# Reading a minibinder interface on a phage tail assembly chaperone

The target, a tail assembly chaperone from Caudoviricetes: MTITQQYHRKPEPVEAVKISLENVEEVASWCGGNVFQDTKPSDPTDIRTAVVFPTLMGGVEAPLGFYLVKNAKGAFSKVSAAAFEQEYNVVELPPTEPIEPPVDEEMSSEPEFVEEEHVPAV

The starting design, an 89-residue minibinder: NLANLYDVFQDEPKENPDGDIYINLFVKDKKTGKFDMFRVFQENALKQWDMVLRKLRNDLKKYKGPEALFRRAKKVLKRIKRIFEKIAQ

The site on the target combined strands and loops. It offered nonpolar side chains (F36, V52, F53 and P54), glycines (G32, G33, G58 and G59), and polar or charged groups at N34, R48, E61 and along the stretch from D38 to S42.

All structures and mutation effects here were inferred from computed predictions, not measured. Each trial was made on, and compared with, the best design so far, called the baseline. Mutations always refer to the binder.

## Charged positions on the binder

Trial 1 combined D20S in the third strand with D36T in the fourth. When the pair was modeled, the complex was destabilized. Each mutation exchanged a negative charge for a hydroxyl, but neither the start nor the variant could be placed reliably on the target, so contacts offered no explanation. Both were dropped.

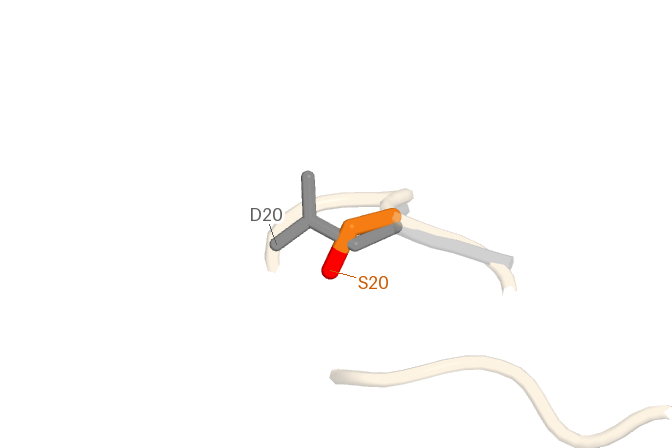
D20S, with the old binder laid onto the new pose and no target residue near enough to draw; close-ups show old side chains in gray, new ones in orange and target residues in blue. The close-ups each come from a single predicted structure, whose polar contacts are dashed; a bond that most other predictions lack is treated as absent in the text.

Trial 2, D18I in a loop with K34I in the fourth strand, was a predicted regression from the baseline. Charged side chains became hydrophobic and branched. The binding geometry remained uncertain, neither mutation could be singled out, and the starting design stayed.

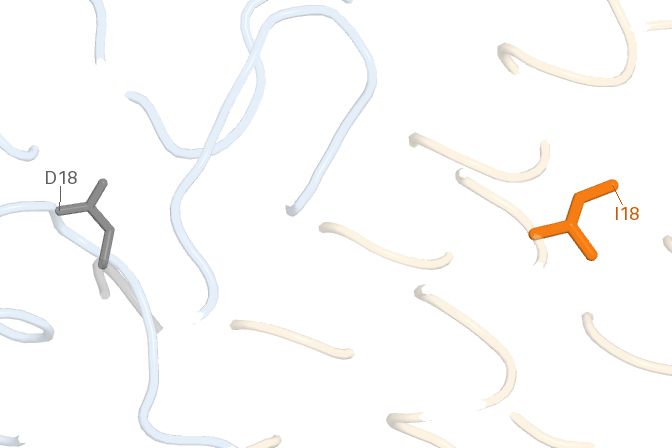
D18I, with the old binder laid onto the new pose and no target residue close enough to show.

## The binder's fourth strand

Trial 3 made F41Y, and its predicted effect was strongly favorable. Where the phenylalanine design had no dependable placement, binder Y41 hydrogen-bonded to target D38 and rested against K40 and P41. Tyrosine keeps the aromatic ring and adds only a hydroxyl, so the new hydrogen bond plausibly helped fix the binder's orientation. This became the baseline.

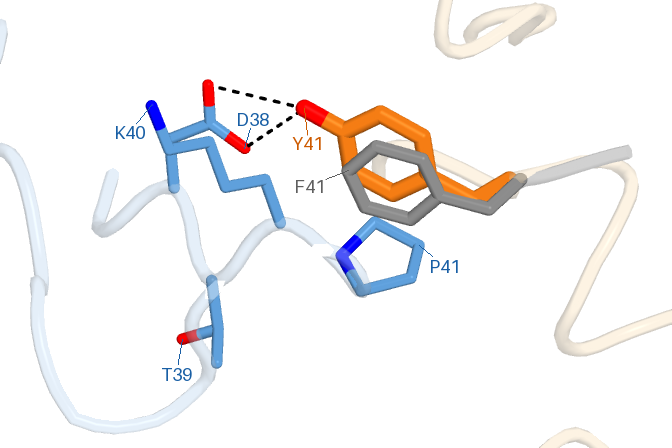
F41Y beside target D38, T39, K40 and P41.

In trial 4, predicted binding of the F35Q variant was severely impaired. Binder F35 had made backbone-to-backbone hydrogen bonds with target G32 and N34 while covering V52, P54 and G59. Glutamine kept the G32 bond and touched P54 and G58, but lost V52, G59 and the N34 pairing. Binder D36 also lost its bond to target N34, and new contacts from binder F9 and M37 did not compensate. A polar amide probably suited this nonpolar patch poorly.

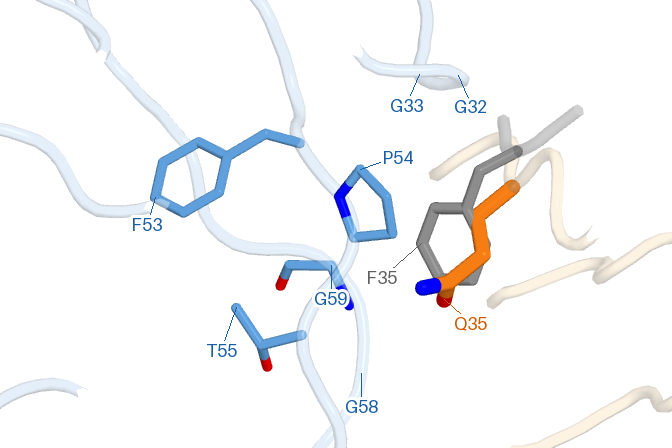
F35Q with target G32, F53, P54, G58 and G59.

When M37R was modeled in trial 5, the complex was greatly destabilized. Binder M37 had lain against target F36 and V52, whereas the arginine variant had no reliable placement. Putting a charged group on that hydrophobic surface would likely carry a steep desolvation cost.

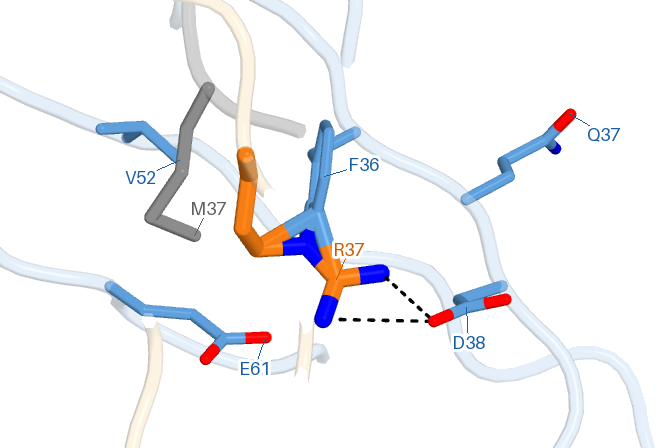
M37R near target F36, D38, V52 and E61.

Trial 6, Y41L, was a large predicted step back from the baseline. Tyrosine's hydrogen bond to target D38 and its packing against K40 and P41 gave way to an uncertain complex. With phenylalanine also inferior here, hydrophobic bulk alone seemed insufficient, and binder Y41 stayed.

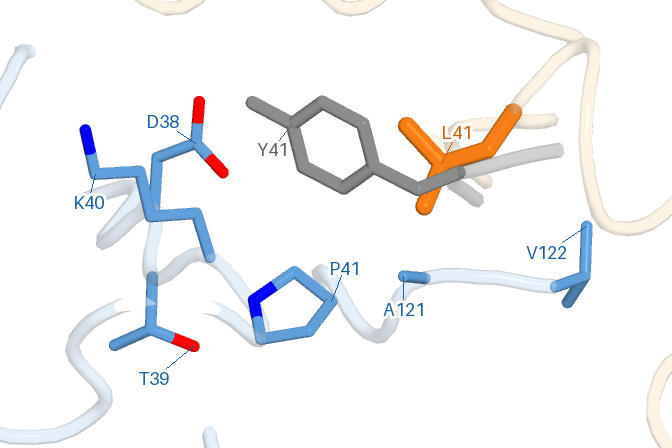
Y41L with target D38, T39, K40 and P41.

## Around target K40 and F36

Trial 7 introduced N16D in the binder's second strand, and the computed effect was strongly unfavorable. The asparagine had only grazed target K40. An aspartate near a lysine might look attractive, yet the variant could not be positioned with confidence. The faint original contact did not explain so large a loss.

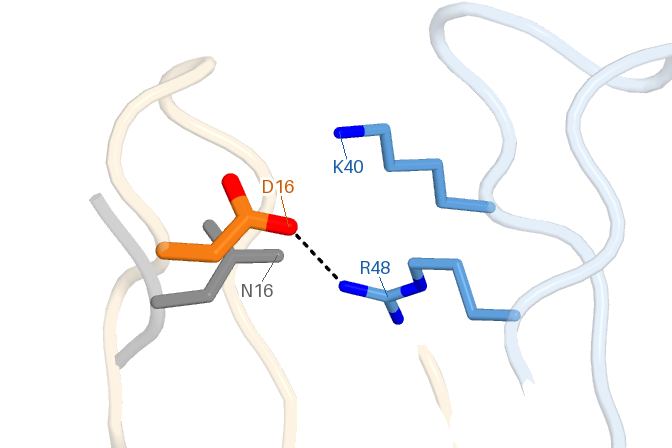
N16D near target K40 and R48.

In trial 8, the M37I variant was expected to bind much more weakly. Isoleucine still touched target F36 and V52, as methionine had, but other contacts shifted. Binder F26, K34 and F35 lost their respective contacts with target G59, G33 and G32, while gains included a salt bridge from binder D18 to target R48. Isoleucine branches next to the backbone and may have changed how the strand sat.

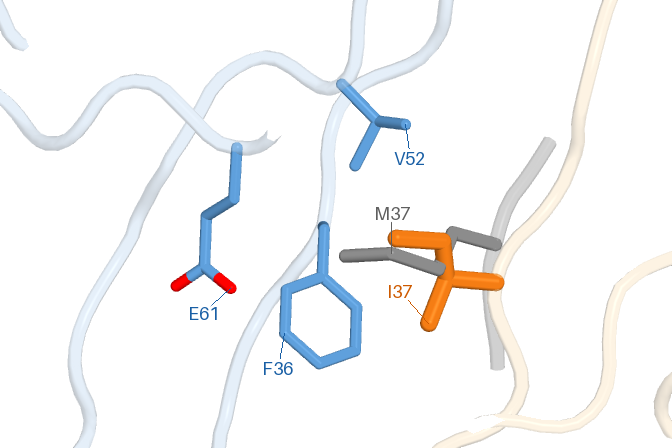
M37I against target F36, V52 and E61.

Modeling N16L in trial 9 gave a less stable complex. Leucine packed against target K40, which asparagine had merely brushed, and binder D18 gained packing with target K40 and a hydrogen bond to S42. However, binder R39 came close to the similarly charged target R48. That repulsion may have outweighed the additions, and binder N16 was retained.

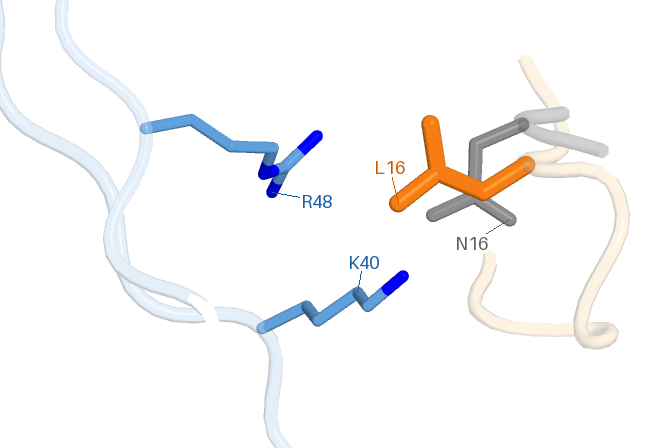
N16L beside target K40 and R48.

Trial 10, D20A, fell below the baseline in predicted binding. Binder D20 had touched target P41 and S42 and hydrogen-bonded to the serine, while alanine held no consistent contact. Hydrogen bonds from binder K34 and F35 to the target backbone at G33 and G32 also disappeared. The aspartate may therefore have helped steady the wider interface.

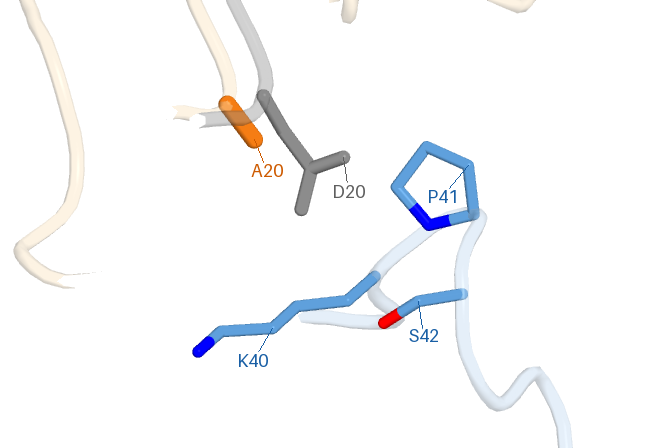
D20A with target K40, P41 and S42.

## The fourth strand and the loop at binder positions 17 and 18

Trial 11 paired M37V with Y41H, a strongly unfavorable combination in the prediction. Valine shortened the side chain that had reached target F36 and V52, and histidine offered a smaller ring with less reach toward D38. No trustworthy arrangement emerged, and either mutation could have been responsible.

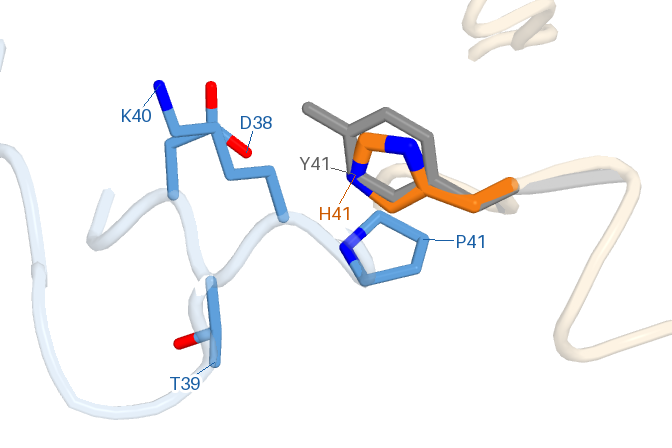
Y41H with target D38, K40 and P41, the variant laid onto the earlier design's pose.

In trial 12, predicted binding of the D18P and M37I variant was badly impaired. Proline removed the charge that had formed a salt bridge with target K40, and isoleucine replaced the methionine lying on target F36 and V52. The binder's placement became uncertain. Since M37I alone had already been very costly, the proline's share was unclear.

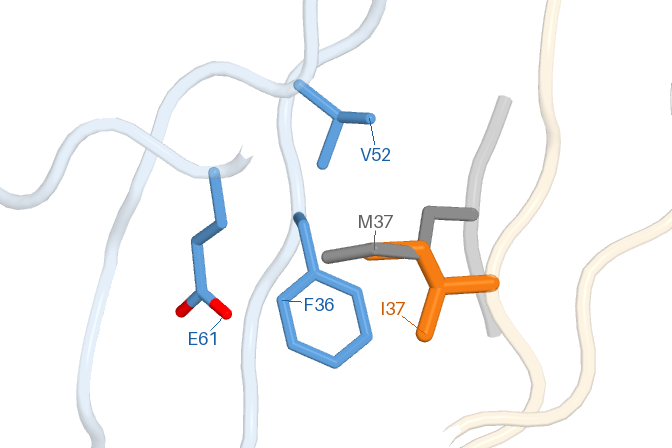
M37I in the double mutant, with target F36, V52 and E61.

When F35I and M37E were modeled together in trial 13, the complex was greatly destabilized. Both original residues had touched target V52 and its nonpolar surroundings, and the variant found no convincing fit. A carboxylate facing target F36 and V52 was a plausible liability, though this trial could not separate the mutations. The baseline still carried only F41Y.

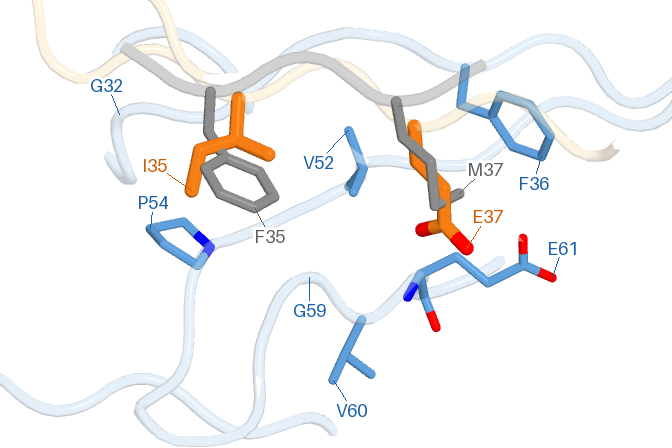
F35I and M37E with target G32, F36, V52 and P54, the variant laid onto the earlier design's pose.

Trial 14, P17E with K34R, was a predicted improvement on the baseline. Binder P17 had made no lasting contact, whereas glutamate formed salt bridges with target K40 and R48. Binder R34 preserved lysine's hydrogen bond to the target G33 backbone and added packing against G32. Target N34 gained a hydrogen bond from the binder F35 backbone and lost the one from binder D36. Charge pairing and arginine's broader surface could each have helped, but neither mutation was tested alone. Both were carried forward.

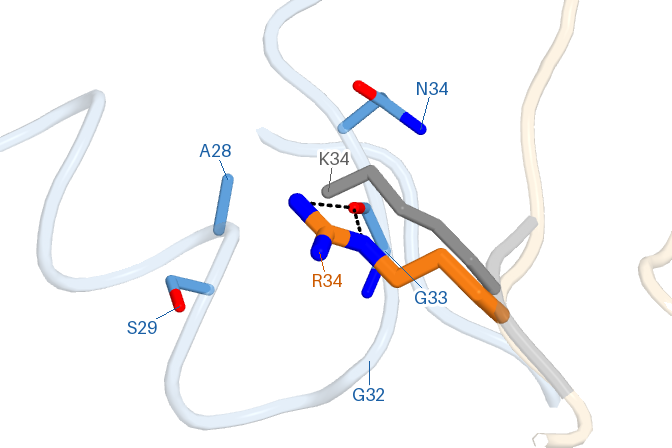
K34R beside target S29, G32, G33 and N34.

## Facing target V52, F36 and D38

Trial 15 combined F35I with M37Y, and the modeled effect was strongly unfavorable. The baseline's phenylalanine had covered target V52, P54 and G59, and its methionine F36 and V52. Removing a ring at binder position 35 and adding one at 37 left no reliable geometry from which to assign a cause. The pair was dropped.

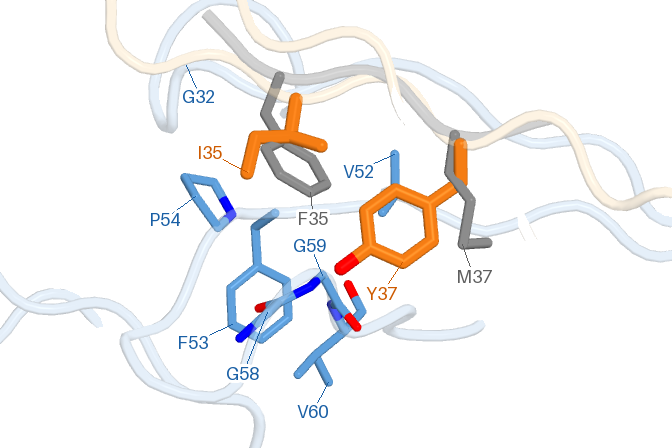
F35I and M37Y with target G32, V52, F53 and P54, the variant laid onto the earlier design's pose.

In trial 16, predicted binding with F35I alone was greatly improved. Isoleucine preserved the backbone hydrogen bonds to target G32 and N34 and the packing against V52 and P54, while trading G59 for F53. Binder F9 also picked up target G58. A compact, strand-favoring hydrophobic residue apparently fitted better than the ring, and F35I joined the baseline. This variant differed from the previous one only at position 37, which identified M37Y as the damaging mutation in that pair.

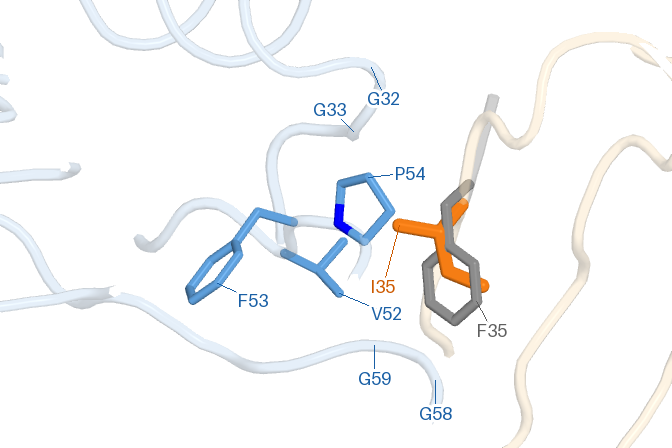
F35I with target G32, V52, F53, P54 and G58.

Once M37F was modeled in trial 17, the complex was far less stable. Phenylalanine contacted target F36 and V52 just as methionine had. Binder F26 gained target G58, and binder E17 bridged to target K40 but also approached the negatively charged D46. These shifts did not clearly explain the size of the loss, although a rigid ring may have fitted less comfortably than flexible methionine.

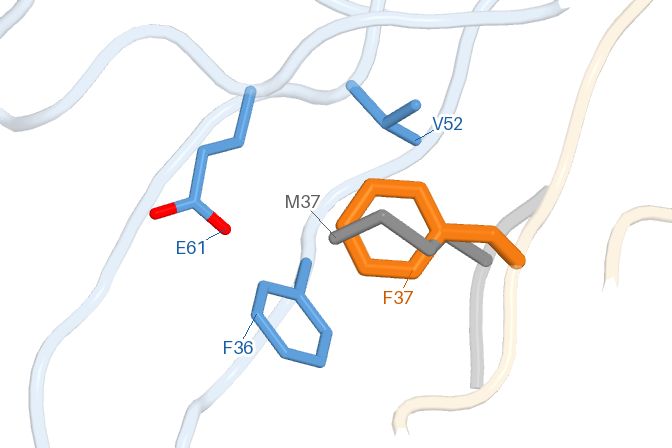
M37F against target F36, V52 and E61.

Trial 18, R39E, was a large predicted regression from the baseline. Binder R39 had lain against target F36 and D38 and formed salt bridges with D38 and E61. With glutamate there, the binder had no credible placement. Reversing the charge probably turned attraction into repulsion, and arginine stayed.

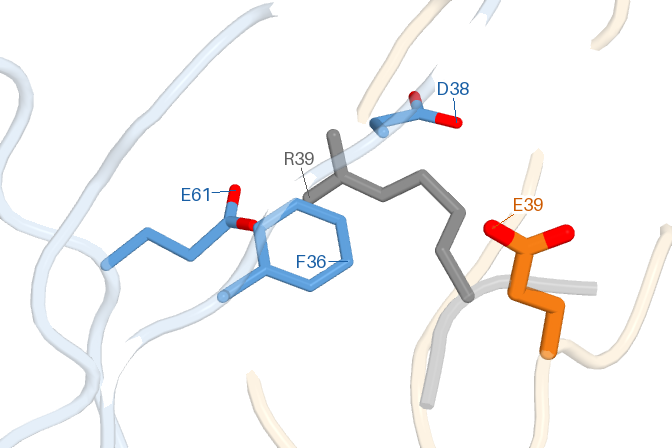
R39E near target F36, D38 and E61.

## The whole interface

The best design came from trial 16 and carried P17E, K34R, F35I and F41Y. It ranked far above the start in predicted binding, and its interface was modeled with confidence.

Its sequence: NLANLYDVFQDEPKENEDGDIYINLFVKDKKTGRIDMFRVYQENALKQWDMVLRKLRNDLKKYKGPEALFRRAKKVLKRIKRIFEKIAQ

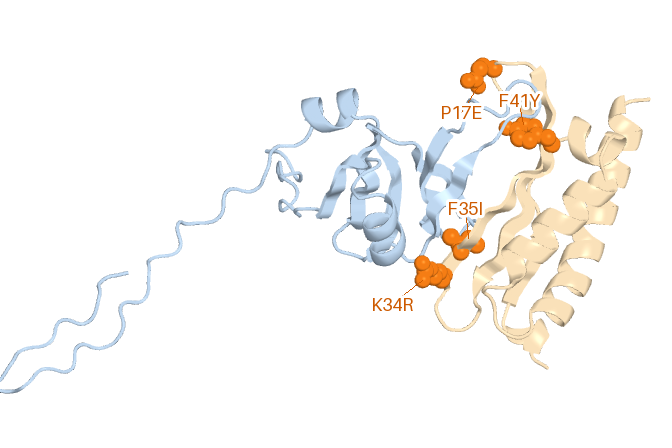
The whole final complex, with the target in pale blue, the binder in pale orange and side chains that differ from the start as orange spheres.

The predictions favored an interface built on the binder's fourth strand, with its backbone hydrogen-bonded to target G32 and N34. Along that strand, they preferred isoleucine at 35 against target V52, F53 and P54, and flexible, unbranched methionine at 37 against target F36 and V52. Position 39 suited a positive arginine reaching target D38 and E61, and position 41 suited tyrosine, able both to pack and to hydrogen-bond to target D38.

Around that core, the favored design paired binder E17 and D18 with target R48 and K40, kept binder D20 by target P41, and set binder R34 against target G32 and G33. The support for E17 and R34 applied only to the pair.

The predictions argued against glutamine at binder position 35, against charged, beta-branched or aromatic replacements at 37, and against an acid at 39. They also disfavored phenylalanine or leucine at 41, alanine at 20, and exchanging N16 for aspartate or leucine.